# Substitutions in a minibinder against a Nocardioides protein

The target is a fibronectin type III domain-containing protein from Nocardioides.

Target sequence: MNSLKKAALGAGVTLMAAGGSLFAVPAAHAAPAPVGSVVANRTEPGVCTVRWTYGPTDVFFDLKETDLYTGEVRNAVYAGTVRRAVFTFRNGTHRFRYAVRVSKGGEVSTWKSDICEKA

Starting binder sequence: MEKIVKRKVKIDGNVLTLIDENGKTLEFHLPPESAKEFREILGGKIVEVEMKESALKDPEKFLKELKELLKEIMKQ

Backbone model:
Amino acid sequence: MNSLKKAALGAGVTLMAAGGSLFAVPAAHAAPAPVGSVVANRTEPGVCTVRWTYGPTDVFFDLKETDLYTGEVRNAVYAGTVRRAVFTFRNGTHRFRYAVRVSKGGEVSTWKSDICEKA
Amino acid sequence: MEKIVKRKVKIDGNVLTLIDENGKTLEFHLPPESAKEFREILGGKIVEVEMKESALKDPEKFLKELKELLKEIMKQ
Repeated sequence: MNSLKKAALGAGVTLMAAGGSLFAVPAAHAAPAPVGSVVANRTEPGVCTVRWTYGPTDVFFDLKETDLYTGEVRNAVYAGTVRRAVFTFRNGTHRFRYAVRVSKGGEVSTWKSDICEKA
Repeated sequence: MEKIVKRKVKIDGNVLTLIDENGKTLEFHLPPESAKEFREILGGKIVEVEMKESALKDPEKFLKELKELLKEIMKQ
């Protein structure tokens, strides 16, 4: 079973899913440690800057923005060398929570979060 | 059991964006060398891809597989 289907997309018509090595992976190693801290600050109207601390760089970070008024979620993935992300939004009176977790080798850490407020 | 979803794939600078059928986006902020490869493969085009919903659980594996798939698509 493939999560990405090479042959199907090679025909130029959207076809079936790719599969491959996404089947259940044995738990051969521990989940990565969570990030050290997450700080989210409203740096401008309609802008939140999110910073986190982490040592290793051979990971990915998952970021999750939750609009606390509407419950809507926006996700992003960042390379393991990144320690800062900037989010823009149109609902300047809404409050947002930003959560960060570490992803490595198909395993994820717990989330750590902060609510975006003026510094 | 495994659902198949369609997503459009585009790249702008170092940001690879997946856009689902409802217009919701998922951004991958890539290392510069990886982003350059995706920019060269896509050539400024937006390509629709079918994938399992679960494919995104492992970003590293997903990005490797996506790159190979896009290379195949763009050769034709």

None of these binders has been made or tested, so every structure and binding effect is a prediction.

## I4K and E65K

The binder's I4, in a loop, has no steady target contact, and its E65, in helix 3, only grazes target G19. How does lysine at both positions look for binding?

Result: Promising; predicted binding improves, and this mutant becomes the working design. The pose shifts, but neither lysine touches the target steadily, so the contacts do not explain the gain or single out either substitution.

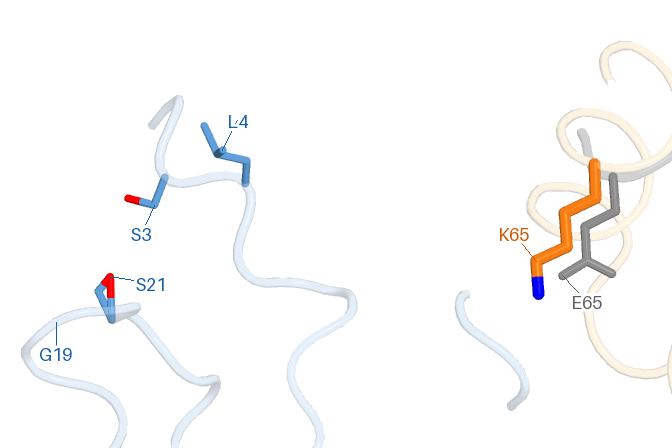
E65K with target S3, L4, G19 and S21, showing the old side chain in gray, the new one in orange and target residues in blue. In every panel, a dashed line is a polar contact in that particular model; the text follows the consensus of the predictions, so the two can differ.

## L26A

L26, on binder strand 3, rests against target N75 and A76. How does the alanine mutant bind compared with the working design?

Result: It is predicted to bind far more weakly, and L26 stays. No reliable pose emerges. Alanine is probably too short to cover the surface that leucine reaches.

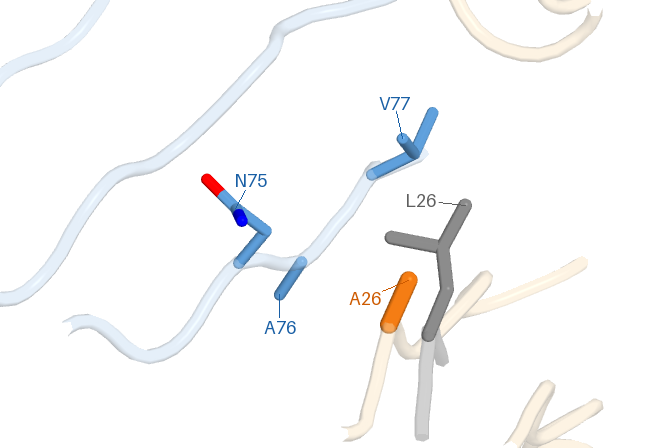
L26A with target N75, A76 and V77.

## D58V

Binder loop residue D58 lies against target G105 and G106 and hydrogen-bonds to the G106 backbone. Does D58V qualify as an improvement?

Result: It does not; predicted binding goes down, and D58 stays. In a shifted pose, valine touches only G106. Its side chain cannot form the hydrogen bond, which likely contributes to the loss.

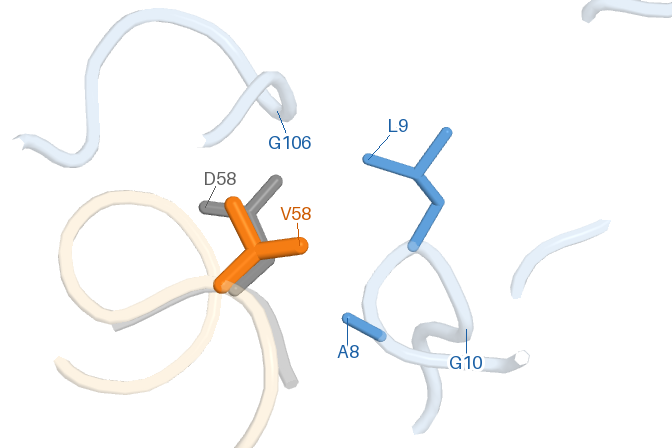
D58V with target A8, L9, G10 and G106, the old binder overlaid on the new pose.

## K10I and H29K

K10, on binder strand 1, has no lasting target contact. H29, on strand 3, makes backbone hydrogen bonds with target V77 and A79, and both presses against and hydrogen-bonds to target Y78. Is this double mutant stronger or weaker than the working design?

Result: Much weaker, by prediction, and it is dropped. The complex cannot be modelled with confidence. H29K is the likelier cause, given histidine's contacts, but this mutant cannot separate the substitutions.

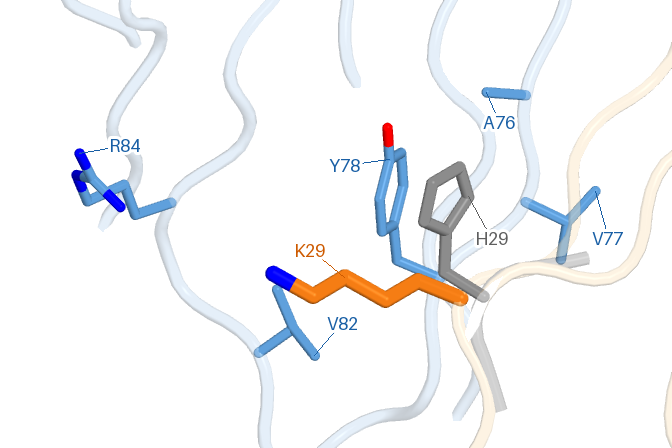
H29K with target A76, V77, Y78, V82 and R84.

## H29L and D58S

Leucine replaces the binder histidine that engages target Y78, and serine replaces the aspartate bonded to target G106. How does the pair look for binding?

Result: Very poor; predicted binding deteriorates sharply, and neither is kept. There is no dependable pose. Leucine has no polar side-chain atoms and serine is shorter than aspartate, so either site could suffer.

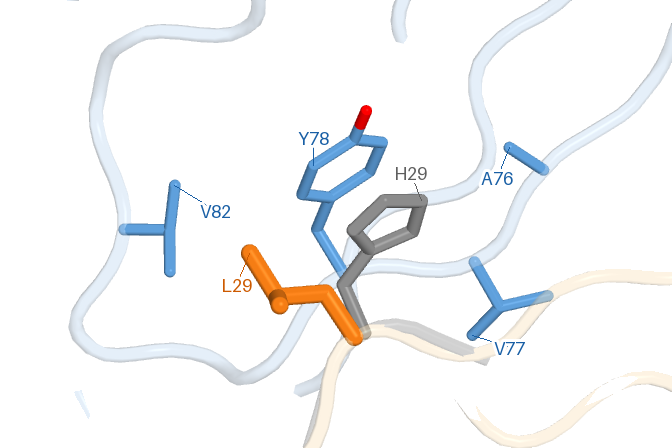
H29L overlaid on the earlier pose, with target A76, V77 and Y78.

## K52P

K52 sits in a binder loop without steady target contact. How does a mutant with proline here compare with the working design?

Result: It is predicted to bind about as well, and the working design is unchanged. The pose shifts, and proline likewise finds no lasting partner. This loop seems to tolerate a stiffer backbone.

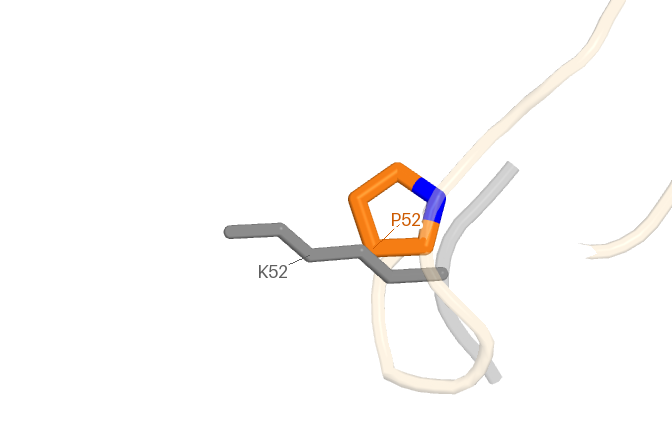
K52P, with no target residue near enough to draw.

## E27M

E27, on binder strand 3, pairs backbone to backbone with target V77. Does methionine here earn a place in the design?

Result: No; predicted binding falls steeply. The backbone hydrogen bond survives, so the contacts leave the drop unexplained. Losing the negative charge is one possible cause.

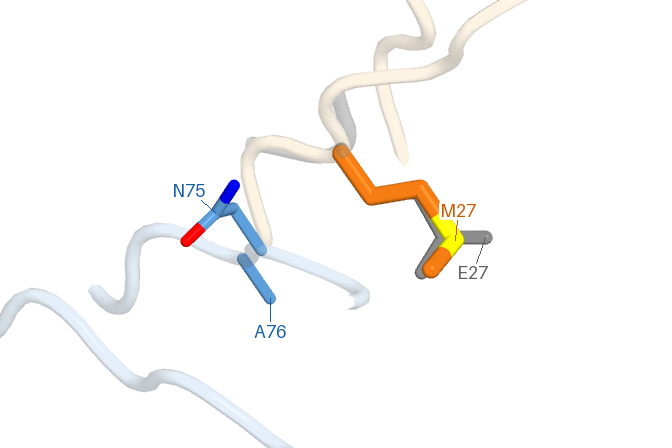
E27M with target N75 and A76.

## K24F and H29M

On binder strand 3, K24 hydrogen-bonds to the backbone of target V73, while H29 engages target V77, Y78 and A79. Do these hydrophobic substitutions make a stronger or weaker binder?

Result: Far weaker, as modelled, and both are discarded. No trustworthy pose is found. Each substitution removes a polar group that probably helps locate the strand, though their shares of the loss are unknown.

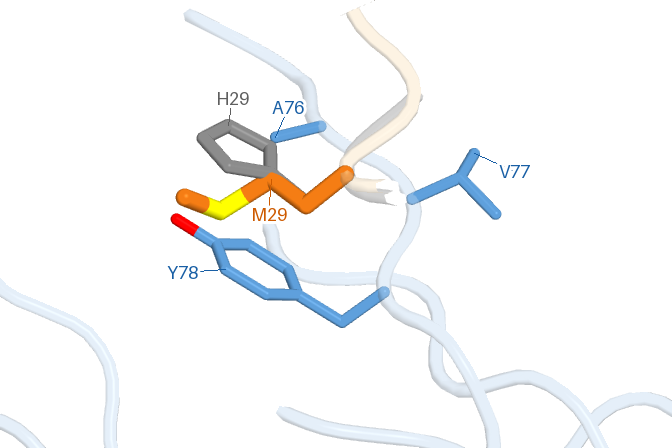
H29M overlaid on the earlier pose, with target A76, V77 and Y78.

## H29K

Lysine again replaces the binder histidine beside target Y78, now with binder K10 intact. How does H29K alone look for binding?

Result: Very poor; predicted binding drops heavily, and H29 stays. Again no reliable pose appears, so H29K is damaging without K10I. A flexible, charged chain apparently cannot replace a compact ring that both packs and hydrogen-bonds against tyrosine.

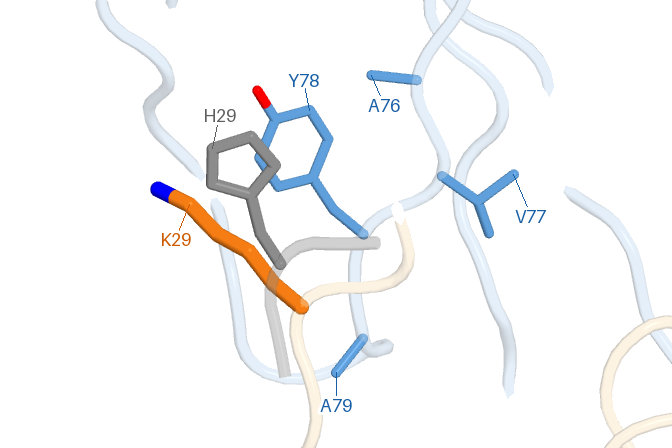
H29K with target A76, V77, Y78 and A79.

## E60L

E60, in binder helix 3, leans on target F60. How does the leucine mutant bind relative to the working design?

Result: It is predicted to bind much more weakly and is set aside. The pose shifts, although leucine still meets F60. A hydrophobic side chain would seem to suit an aromatic ring, and the contacts offer no clear reason for the loss.

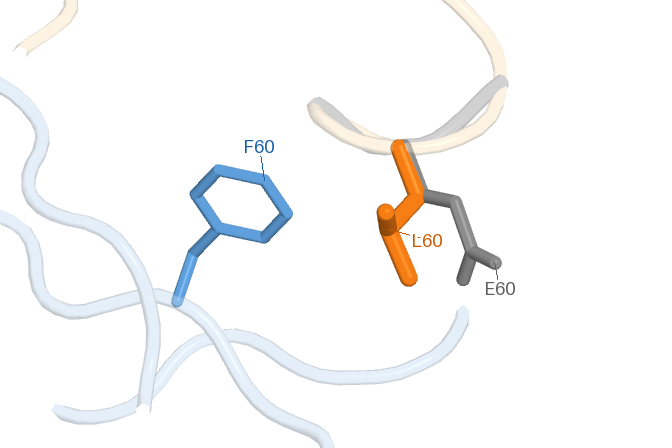
E60L with target F60, the old binder overlaid on the new pose.

## L26V and P59L

Binder L26 covers target N75 and A76, and binder P59, in helix 3, nestles against target F60, V77 and S103. Do L26V and P59L together qualify as an improvement?

Result: They do not; computed binding goes far down, and neither is kept. The pose shifts, valine only brushes N75 and V77, and the new leucine touches F60 and V77 but not S103. Binder D58 also loses its hydrogen bond to target G106. Looser strand packing and a displaced loop may both contribute.

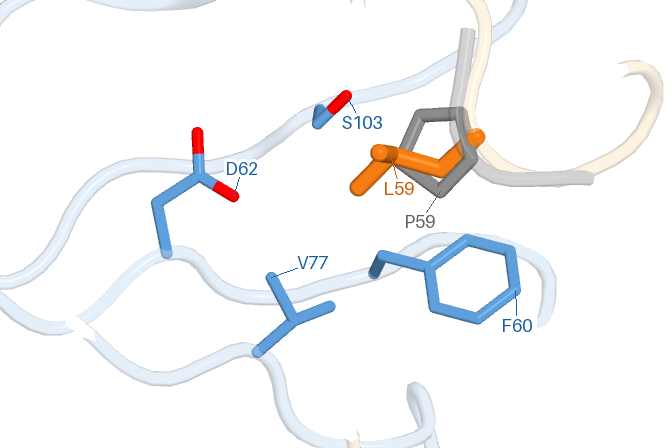
P59L with target F60, D62, V77 and S103, the old binder overlaid on the new pose.

## H29P

Besides contacting target Y78, binder H29 pairs its backbone with target V77 and A79. Is the proline mutant stronger or weaker than the working design?

Result: Far weaker in the prediction, with no convincing pose, so H29 stays. Like the other replacements, proline removes the imidazole ring. It also lacks the backbone NH used in strand pairing, probably an added cost.

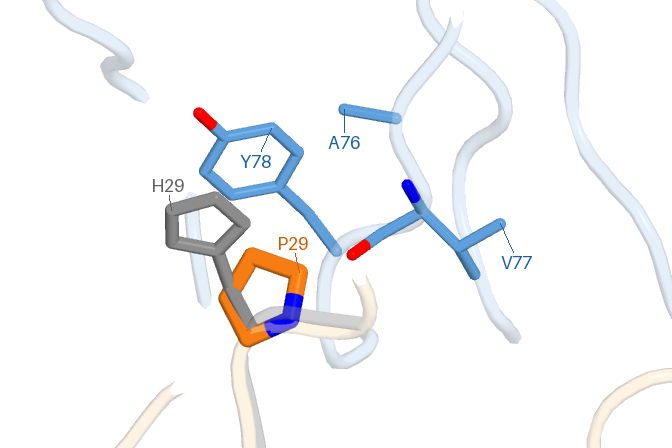
H29P overlaid on the earlier pose, with target A76, V77 and Y78.

## L26V

Valine replaces the binder leucine that lies on target N75 and A76, this time with binder P59 intact. How does it look for binding?

Result: Poor; predicted binding deteriorates, and L26 stays. The pose shifts and valine merely skims target N75 and V77. As with alanine, reach seems to matter. The loss is smaller than in the double mutant, suggesting that P59L adds harm there.

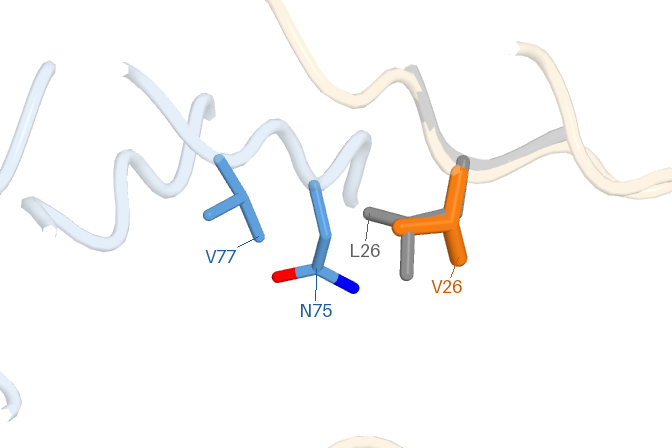
L26V with target N75 and V77, the old binder overlaid on the new pose.

## L63W

L63, in binder helix 3, sits against target F60. How does the tryptophan mutant compare with the working design?

Result: It is expected to bind far more weakly and is rejected. Its placement on the target is uncertain. The bulky indole probably does not fit where leucine does.

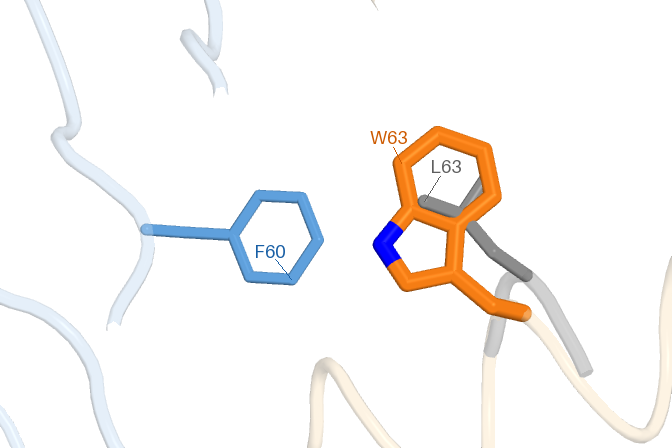
L63W overlaid on the earlier pose, with target F60.

## P31A

P31, in the loop after binder strand 3, rests on target A79. Does alanine here qualify as an improvement?

Result: It does; predicted binding rises greatly, and P31A joins I4K and E65K in the working design. Alanine makes only a glancing contact with A79, so added packing is not the explanation. Removing proline may ease crowding or let the end of the strand settle.

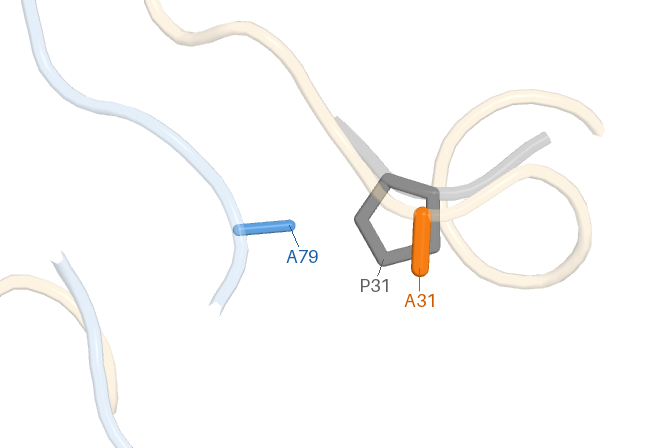
P31A with target A79.

## F28Y and E60L

F28, on binder strand 3, contacts target V77, and binder E60 contacts target F60. Is this double mutant stronger or weaker than the working design?

Result: Neither; predicted binding is about on par, and the pair is not adopted. Both new residues keep those partners. Binder D58 gains contact with target G105, while binder L26 loses target A76. The earlier E60L penalty is not evident, which could reflect either F28Y or the presence of P31A.

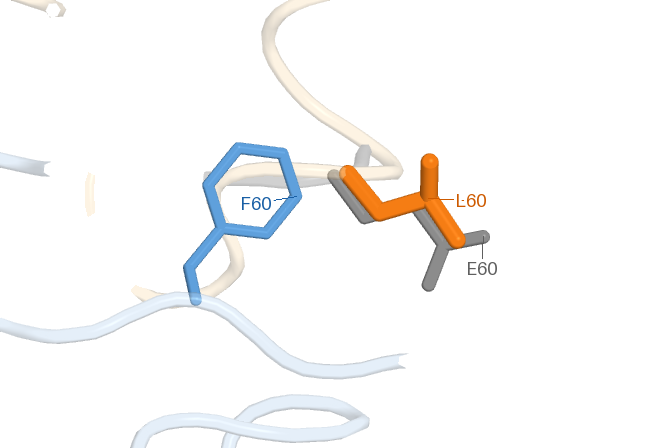
E60L with target F60.

## E27K

This substitution reverses the charge of binder E27, whose backbone pairs with target V77. How does it look for binding?

Result: Poor; predicted binding weakens, and E27 stays. The backbone bond holds, but neighboring binder L26 loses contact with target A76. Since methionine also fares badly, glutamate may help through its charge or by keeping the strand seated.

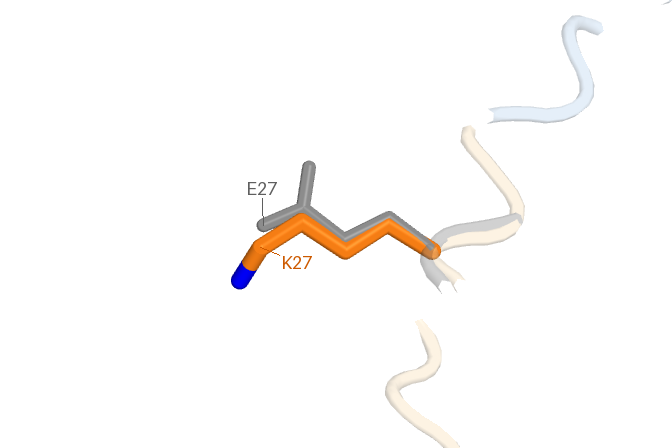
E27K, the old binder overlaid on the new pose, with no target residue near enough to draw.

## The final design and what the target favors

The best design carries I4K, E65K and P31A. Its interface is modelled with confidence, and it is predicted to bind far better than the starting binder.

Final binder sequence: MEKKVKRKVKIDGNVLTLIDENGKTLEFHLAPESAKEFREILGGKIVEVEMKESALKDPEKFLKKLKELLKEIMKQ

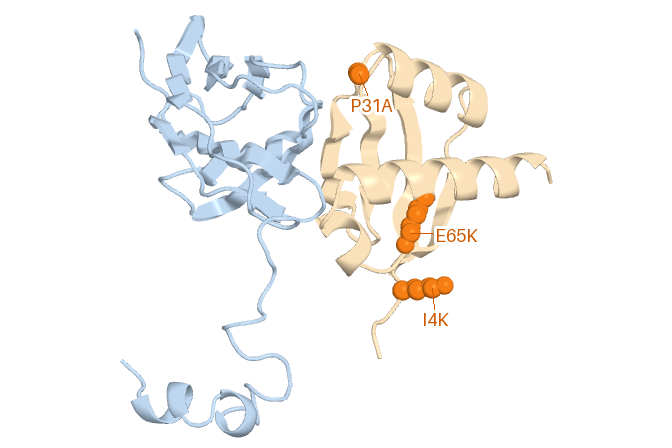
The final complex, with the target pale blue, the binder pale orange and side chains that differ from the start as orange spheres.

The predictions favor a binder whose strand 3 pairs with the target's backbone at V77 and A79, with binder K24 bonding to target V73. Along this strand they favor histidine at 29 against target Y78, leucine at 26 to reach target N75 and A76, and glutamate at 27. An aromatic residue at 28 covers target V77, though only phenylalanine and tyrosine are compared.

A second patch holds binder D58 against the backbone of target G106 and gathers binder P59, E60 and L63 around target F60. Here the predictions favor a hydrogen-bonding aspartate at 58, compact proline at 59 and a medium-sized hydrophobic residue at 63. Glutamate is the safer choice at 60, where the effect of leucine depends on context.

Elsewhere in the binder, the predictions favor alanine over proline at 31, and lysines at 4 and 65 as a pair. They argue against replacing H29, shortening L26, removing the acidic side chain at 27 or 58, or adding bulk at 59 or 63.